User: The target is the DUF1572 domain-containing protein from Chitinophaga caeni.

Target sequence: MDAKIYVDSMCRRMAAQKVLAEKTIAQLSDEQLLWQPGAGSNSIFILMKHIAGNMVSRFTDFLDTDGEKTWRNRDEEFSSKDFQGRKQLLEVWDRAWQCFFNTLHDLEDKDFSRTVFVKQEAHTAIDAINRQVVHYADHVGQIVYIGKMLQKEQWQSLSIPRKV

Starting antibody Fv, each chain numbered sequentially: VH: EVQLVESGGSVVQPGRALRLSCAASGIFFYIVEMYWVRQAPGKGLEWLGYITTDGFLIYYADSVKGRFTISRDNSKNTLYLQMNSLRIEDTAVYYCAKFKIYKSIYSYGLDVWGQGTTVTVSS VL: QSVLTQPRSVSGSPGQSVTISCTGTSSEIFGELVISWYQQHPGKAPKFMIYDDSERPSGVPDRFSGSKSGNTASLIISGLQAEDEADYYCSSHSLLRPGVFGGGTQLTVL

Model: All structures and binding effects discussed here are computed, not measured.

User: The first variant has proline in place of heavy Leu57, serine in place of heavy Lys103 and glutamate in place of heavy Tyr108. The originals respectively touch target Lys87 and Glu91, make a backbone hydrogen bond to Thr60, and graze Arg95. Would you predict a stronger or weaker binder?

Model: Far weaker, so the start remains the incumbent, our best design so far. No reliable pose emerges. Proline may distort its loop, but the three effects cannot be separated.

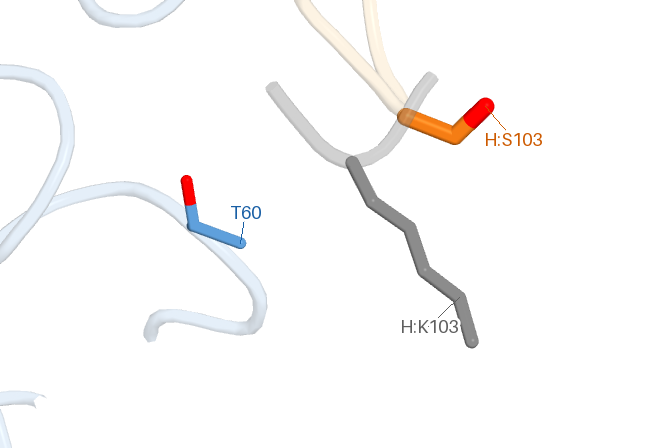
Serine in place of heavy Lys103, overlaid on the earlier pose near target Thr60, with the old side chain gray, the new orange and the target blue. These views use one predicted model apiece and draw its polar contacts as dashes; some don't hold up in repeat predictions, and the text doesn't count them.

User: Heavy Tyr35 hydrogen-bonds to target Arg95. Would a variant with aspartate in its place bind less well than the incumbent?

Model: No, about as well in the prediction, so the incumbent stays. Aspartate makes no lasting contact; hydrogen bonds gained elsewhere may compensate.

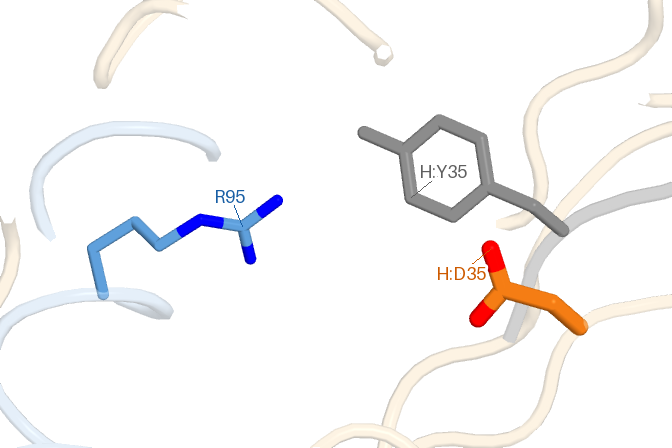
Aspartate in place of heavy Tyr35, with target Arg95.

User: Heavy Glu33 salt-bridges target Arg95, hydrogen-bonds to Gln98 and lies near Asp94. Is arginine in its place predicted to strengthen or weaken binding?

Model: Predicted to strengthen it greatly, making this the incumbent. Arginine salt-bridges target Glu91 and Asp94. Turning repulsion between acids into attraction probably outweighs its own proximity to target Arg95.

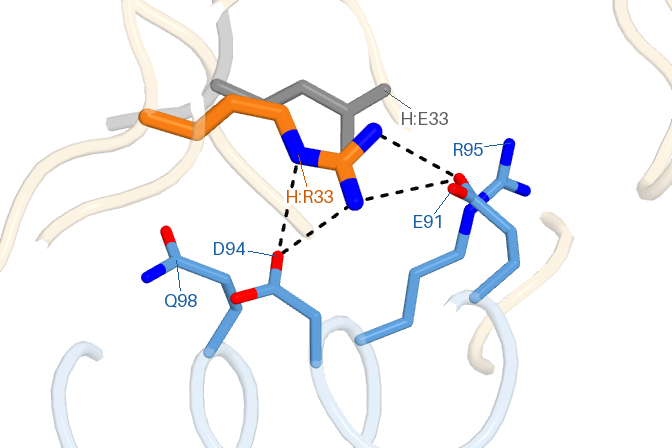
Arginine in place of heavy Glu33, with target Glu91, Asp94, Arg95 and Gln98.

User: Next come tyrosines in place of heavy Asp54 and Phe56, and valine in place of heavy Ile105. The aspartate salt-bridges target Lys18, the phenylalanine covers Glu22, Ile25, Ala26 and Leu90, and the isoleucine touches Val92 and Arg95. Would you expect these to raise or lower binding?

Model: Neither; predicted binding is similar, and the incumbent stays. The salt bridge goes, but both tyrosines touch target Val19 and valine meets Val56 and Arg95, perhaps offsetting it.

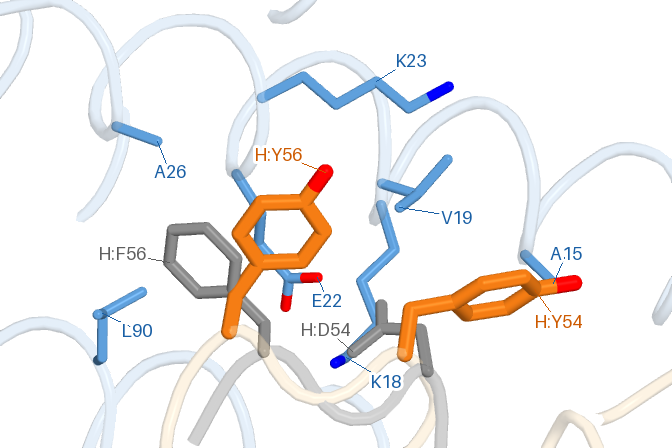
Tyrosines in place of heavy Asp54 and Phe56, around target Lys18, Val19, Glu22 and Ala26.

User: Heavy Thr52 rests against target Asp94. With serine in its place, would you call the binder stronger or weaker?

Model: Neither; it is predicted to be comparable, so threonine stays. Serine only grazes target Asp94, suggesting the methyl group matters little.

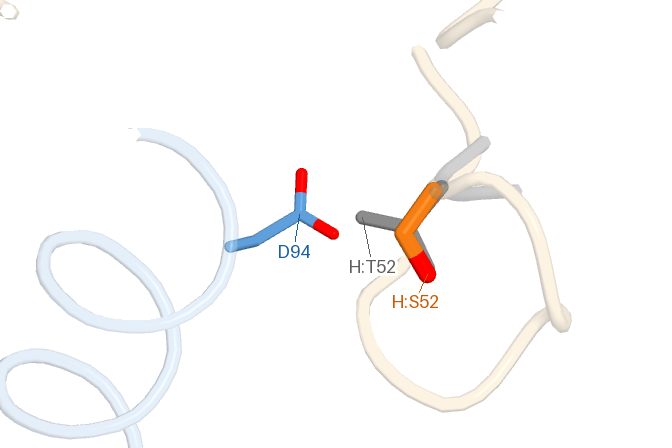
Serine in place of heavy Thr52, with target Asp94.

User: Consider asparagine in place of heavy Tyr50, arginine in place of heavy Asp54 and leucine in place of heavy Lys103. The originals make polar contacts with target Glu91, Lys18 and Thr60, respectively. Would this bind less well?

Model: Yes, far less well by prediction, and it is dropped. Without a dependable pose the cause is uncertain, though arginine might repel target Lys18.

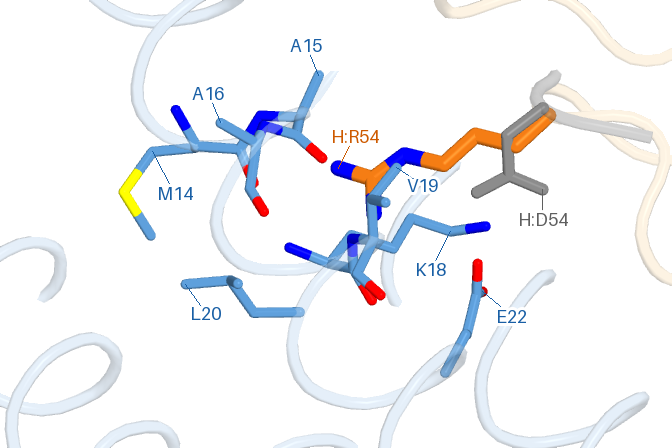
Arginine in place of heavy Asp54, overlaid on the earlier pose near target Lys18, Val19 and Glu22.

User: What about lysine in place of heavy Phe28, phenylalanine in place of heavy Tyr50 and proline in place of light Leu95? Currently, Phe28 touches target Val7, Asp8 and His105, the tyrosine hydrogen-bonds to Glu91, and the leucine contacts Gln88, Glu91, Val92 and Arg95. Is binding predicted to strengthen or weaken?

Model: Predicted to weaken, so the incumbent holds. Lysine salt-bridges target Asp8, but phenylalanine and proline scarcely reach the target. Losing the hydrogen bond and packing plausibly outweighs that gain.

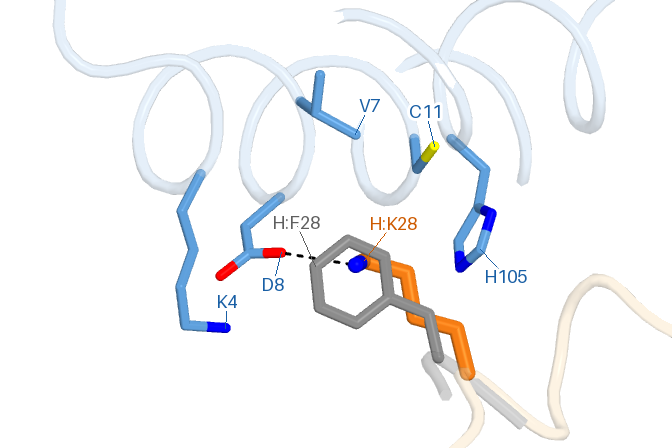
Lysine in place of heavy Phe28, around target Val7, Asp8, Cys11 and His105.

User: Heavy Lys100 salt-bridges target Asp106. Would tyrosine in its place be expected to raise or lower binding?

Model: Neither; expected binding is about unchanged, and lysine stays. Tyrosine hydrogen-bonds to target Asp106 and lies against Asn102, apparently an even trade.

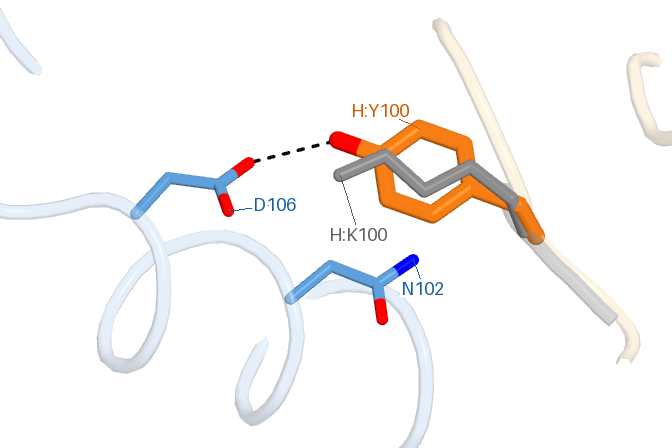
Tyrosine in place of heavy Lys100, with target Asn102 and Asp106.

User: Now take leucine in place of heavy Phe28, phenylalanine in place of heavy Tyr30 and alanine in place of light Pro57. Phe28 meets target Val7, Asp8 and His105; the tyrosine hydrogen-bonds to Asp8 and Arg12's backbone; the proline has no persistent contact. Stronger or weaker?

Model: Neither; the prediction is comparable, so none is kept. Leucine touches target Asp8, Cys11 and His105. Phenylalanine preserves tyrosine's packing against target Cys11, Arg12 and Ala15, suggesting the hydroxyl is dispensable.

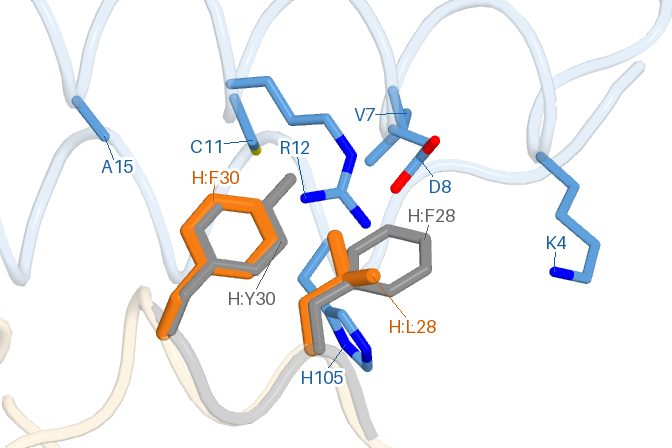
Leucine in place of heavy Phe28 and phenylalanine in place of heavy Tyr30, around target Asp8, Cys11, Arg12 and His105.

User: Another variant has aspartates in place of heavy Tyr30 and Ile101, and phenylalanine in place of heavy Tyr59. Tyr30 contacts target Asp8, Cys11, Arg12 and Ala15; Ile101 lies against target Arg95, Gln98 and Cys99; Tyr59 touches target Lys87. Would it bind less well?

Model: Yes, predicted binding is far weaker, and the incumbent remains. No trustworthy pose shows why, but burying charges where larger, greasier side chains sat is probably costly.

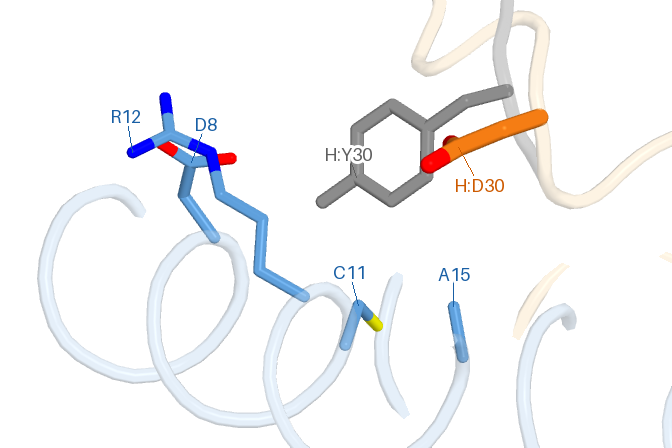
Aspartate in place of heavy Tyr30, overlaid on the earlier pose near target Asp8, Cys11, Arg12 and Ala15.

User: Suppose valine goes in place of heavy Tyr30, tyrosine in place of heavy Asp54 and leucine in place of heavy Ile105. The originals' partners include target Asp8, Lys18 and Val92, respectively. Is that predicted to strengthen or weaken binding?

Model: Neither; predicted binding stays about the same, leaving the incumbent. Valine merely brushes target Ala15, tyrosine touches Val19, and leucine reaches Val56, Arg95 and Ala96. New packing may balance the losses.

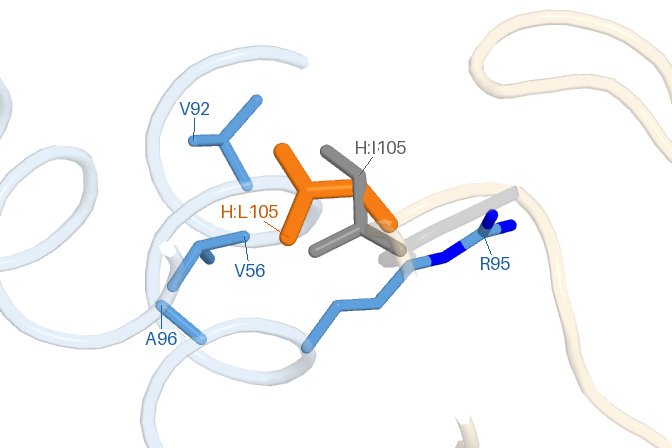
Leucine in place of heavy Ile105, with target Val56, Val92, Arg95 and Ala96.

User: How about tyrosine in place of heavy Phe28, leucine in place of heavy Ile31 and isoleucine in place of heavy Phe99? The first original touches target Val7, Asp8 and His105, the second Cys11, Gln98, Phe101 and His105, and the third Gln98. Would these raise or lower expected binding?

Model: Lower it sharply, the prediction says, so they are discarded. Tyrosine hydrogen-bonds to target Lys4 and Asp8, leucine keeps the same partners, and isoleucine hardly reaches Gln98. Heavy Tyr30 also loses contacts. These shifts don't clearly explain so large a drop.

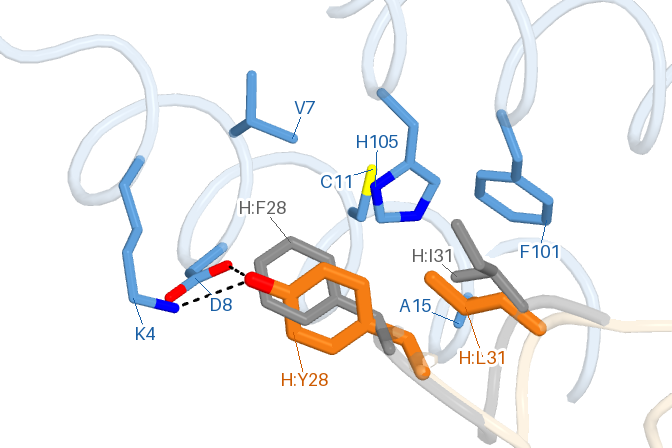
Tyrosine in place of heavy Phe28 and leucine in place of heavy Ile31, around target Lys4, Asp8, Phe101 and His105.

User: Take tyrosine in place of heavy Phe56, tryptophan in place of heavy Tyr108 and isoleucine in place of light Leu96. The originals contact the target's patch around Ile25, its Arg95 and its Gln88, respectively. A stronger or weaker binder?

Model: Neither; modelled binding is comparable, and the incumbent stands. Only the contact with target Ile25 disappears, consistent with conservative substitutions.

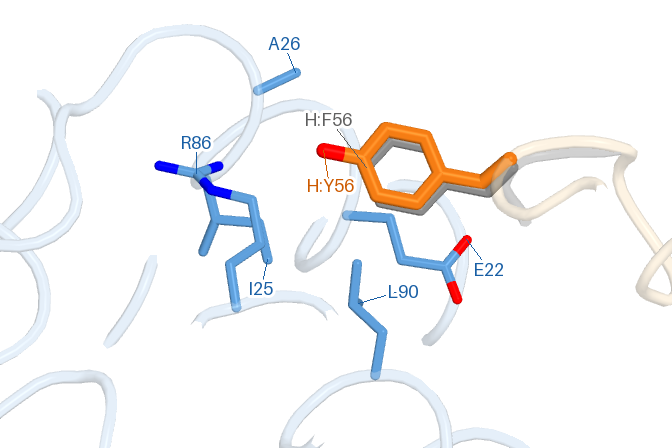
Tyrosine in place of heavy Phe56, around target Glu22, Ile25, Ala26 and Leu90.

User: Consider leucine in place of heavy Phe28, phenylalanine in place of heavy Tyr30 and asparagine in place of heavy Thr53. Both original rings contact target Asp8 and its neighbours, while threonine grazes Lys18, Asp94 and Gln98. Would this bind less well?

Model: No, it is predicted to bind better and becomes the incumbent. Leucine contacts target Val7, Asp8, Cys11 and His105, phenylalanine covers Cys11, Arg12 and Ala15, and asparagine hydrogen-bonds to Lys18. The first two substitutions make little difference alongside light Ala57, so asparagine plausibly contributes, although no variant isolates it.

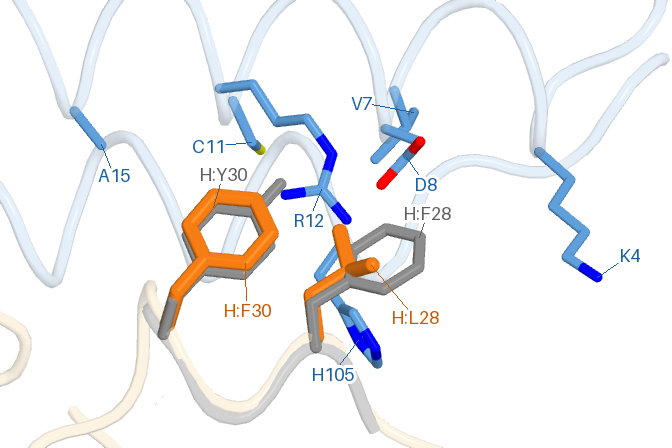
Leucine in place of heavy Phe28 and phenylalanine in place of heavy Tyr30, around target Val7, Cys11, Ala15 and His105.

User: Which design ranks best overall?

Model: The one carrying heavy Leu28, Phe30, Arg33 and Asn53, predicted to bind far better than the start: VH: EVQLVESGGSVVQPGRALRLSCAASGILFFIVRMYWVRQAPGKGLEWLGYITNDGFLIYYADSVKGRFTISRDNSKNTLYLQMNSLRIEDTAVYYCAKFKIYKSIYSYGLDVWGQGTTVTVSS VL: QSVLTQPRSVSGSPGQSVTISCTGTSSEIFGELVISWYQQHPGKAPKFMIYDDSERPSGVPDRFSGSKSGNTASLIISGLQAEDEADYYCSSHSLLRPGVFGGGTQLTVL

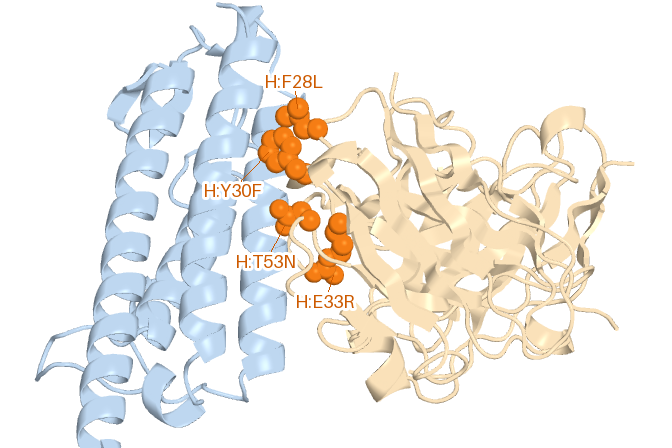
The final complex, with the target pale blue, the binder pale orange and side chains differing from the start as orange spheres.

User: What does this target want from a binder?

Model: Most clearly, the predictions favor arginine at heavy 33, facing target Glu91 and Asp94. They also favor hydrophobic side chains at heavy 28 and 30, around target Cys11, combined with asparagine at heavy 53 near target Lys18. The modelled interface retains heavy Tyr50's hydrogen bond and nonpolar packing from heavy Ile31, Phe56, Phe99, Ile101 and Ile105 and light Leu95. Similar side chains appear tolerated at heavy 52, 56 and 105.

The predictions disfavor combinations that put acids at packing positions, introduce prolines at contacts, remove heavy Tyr50's hydroxyl, or reshape heavy 28, 31 and 99 together. These warnings come from grouped substitutions, so individual blame remains uncertain.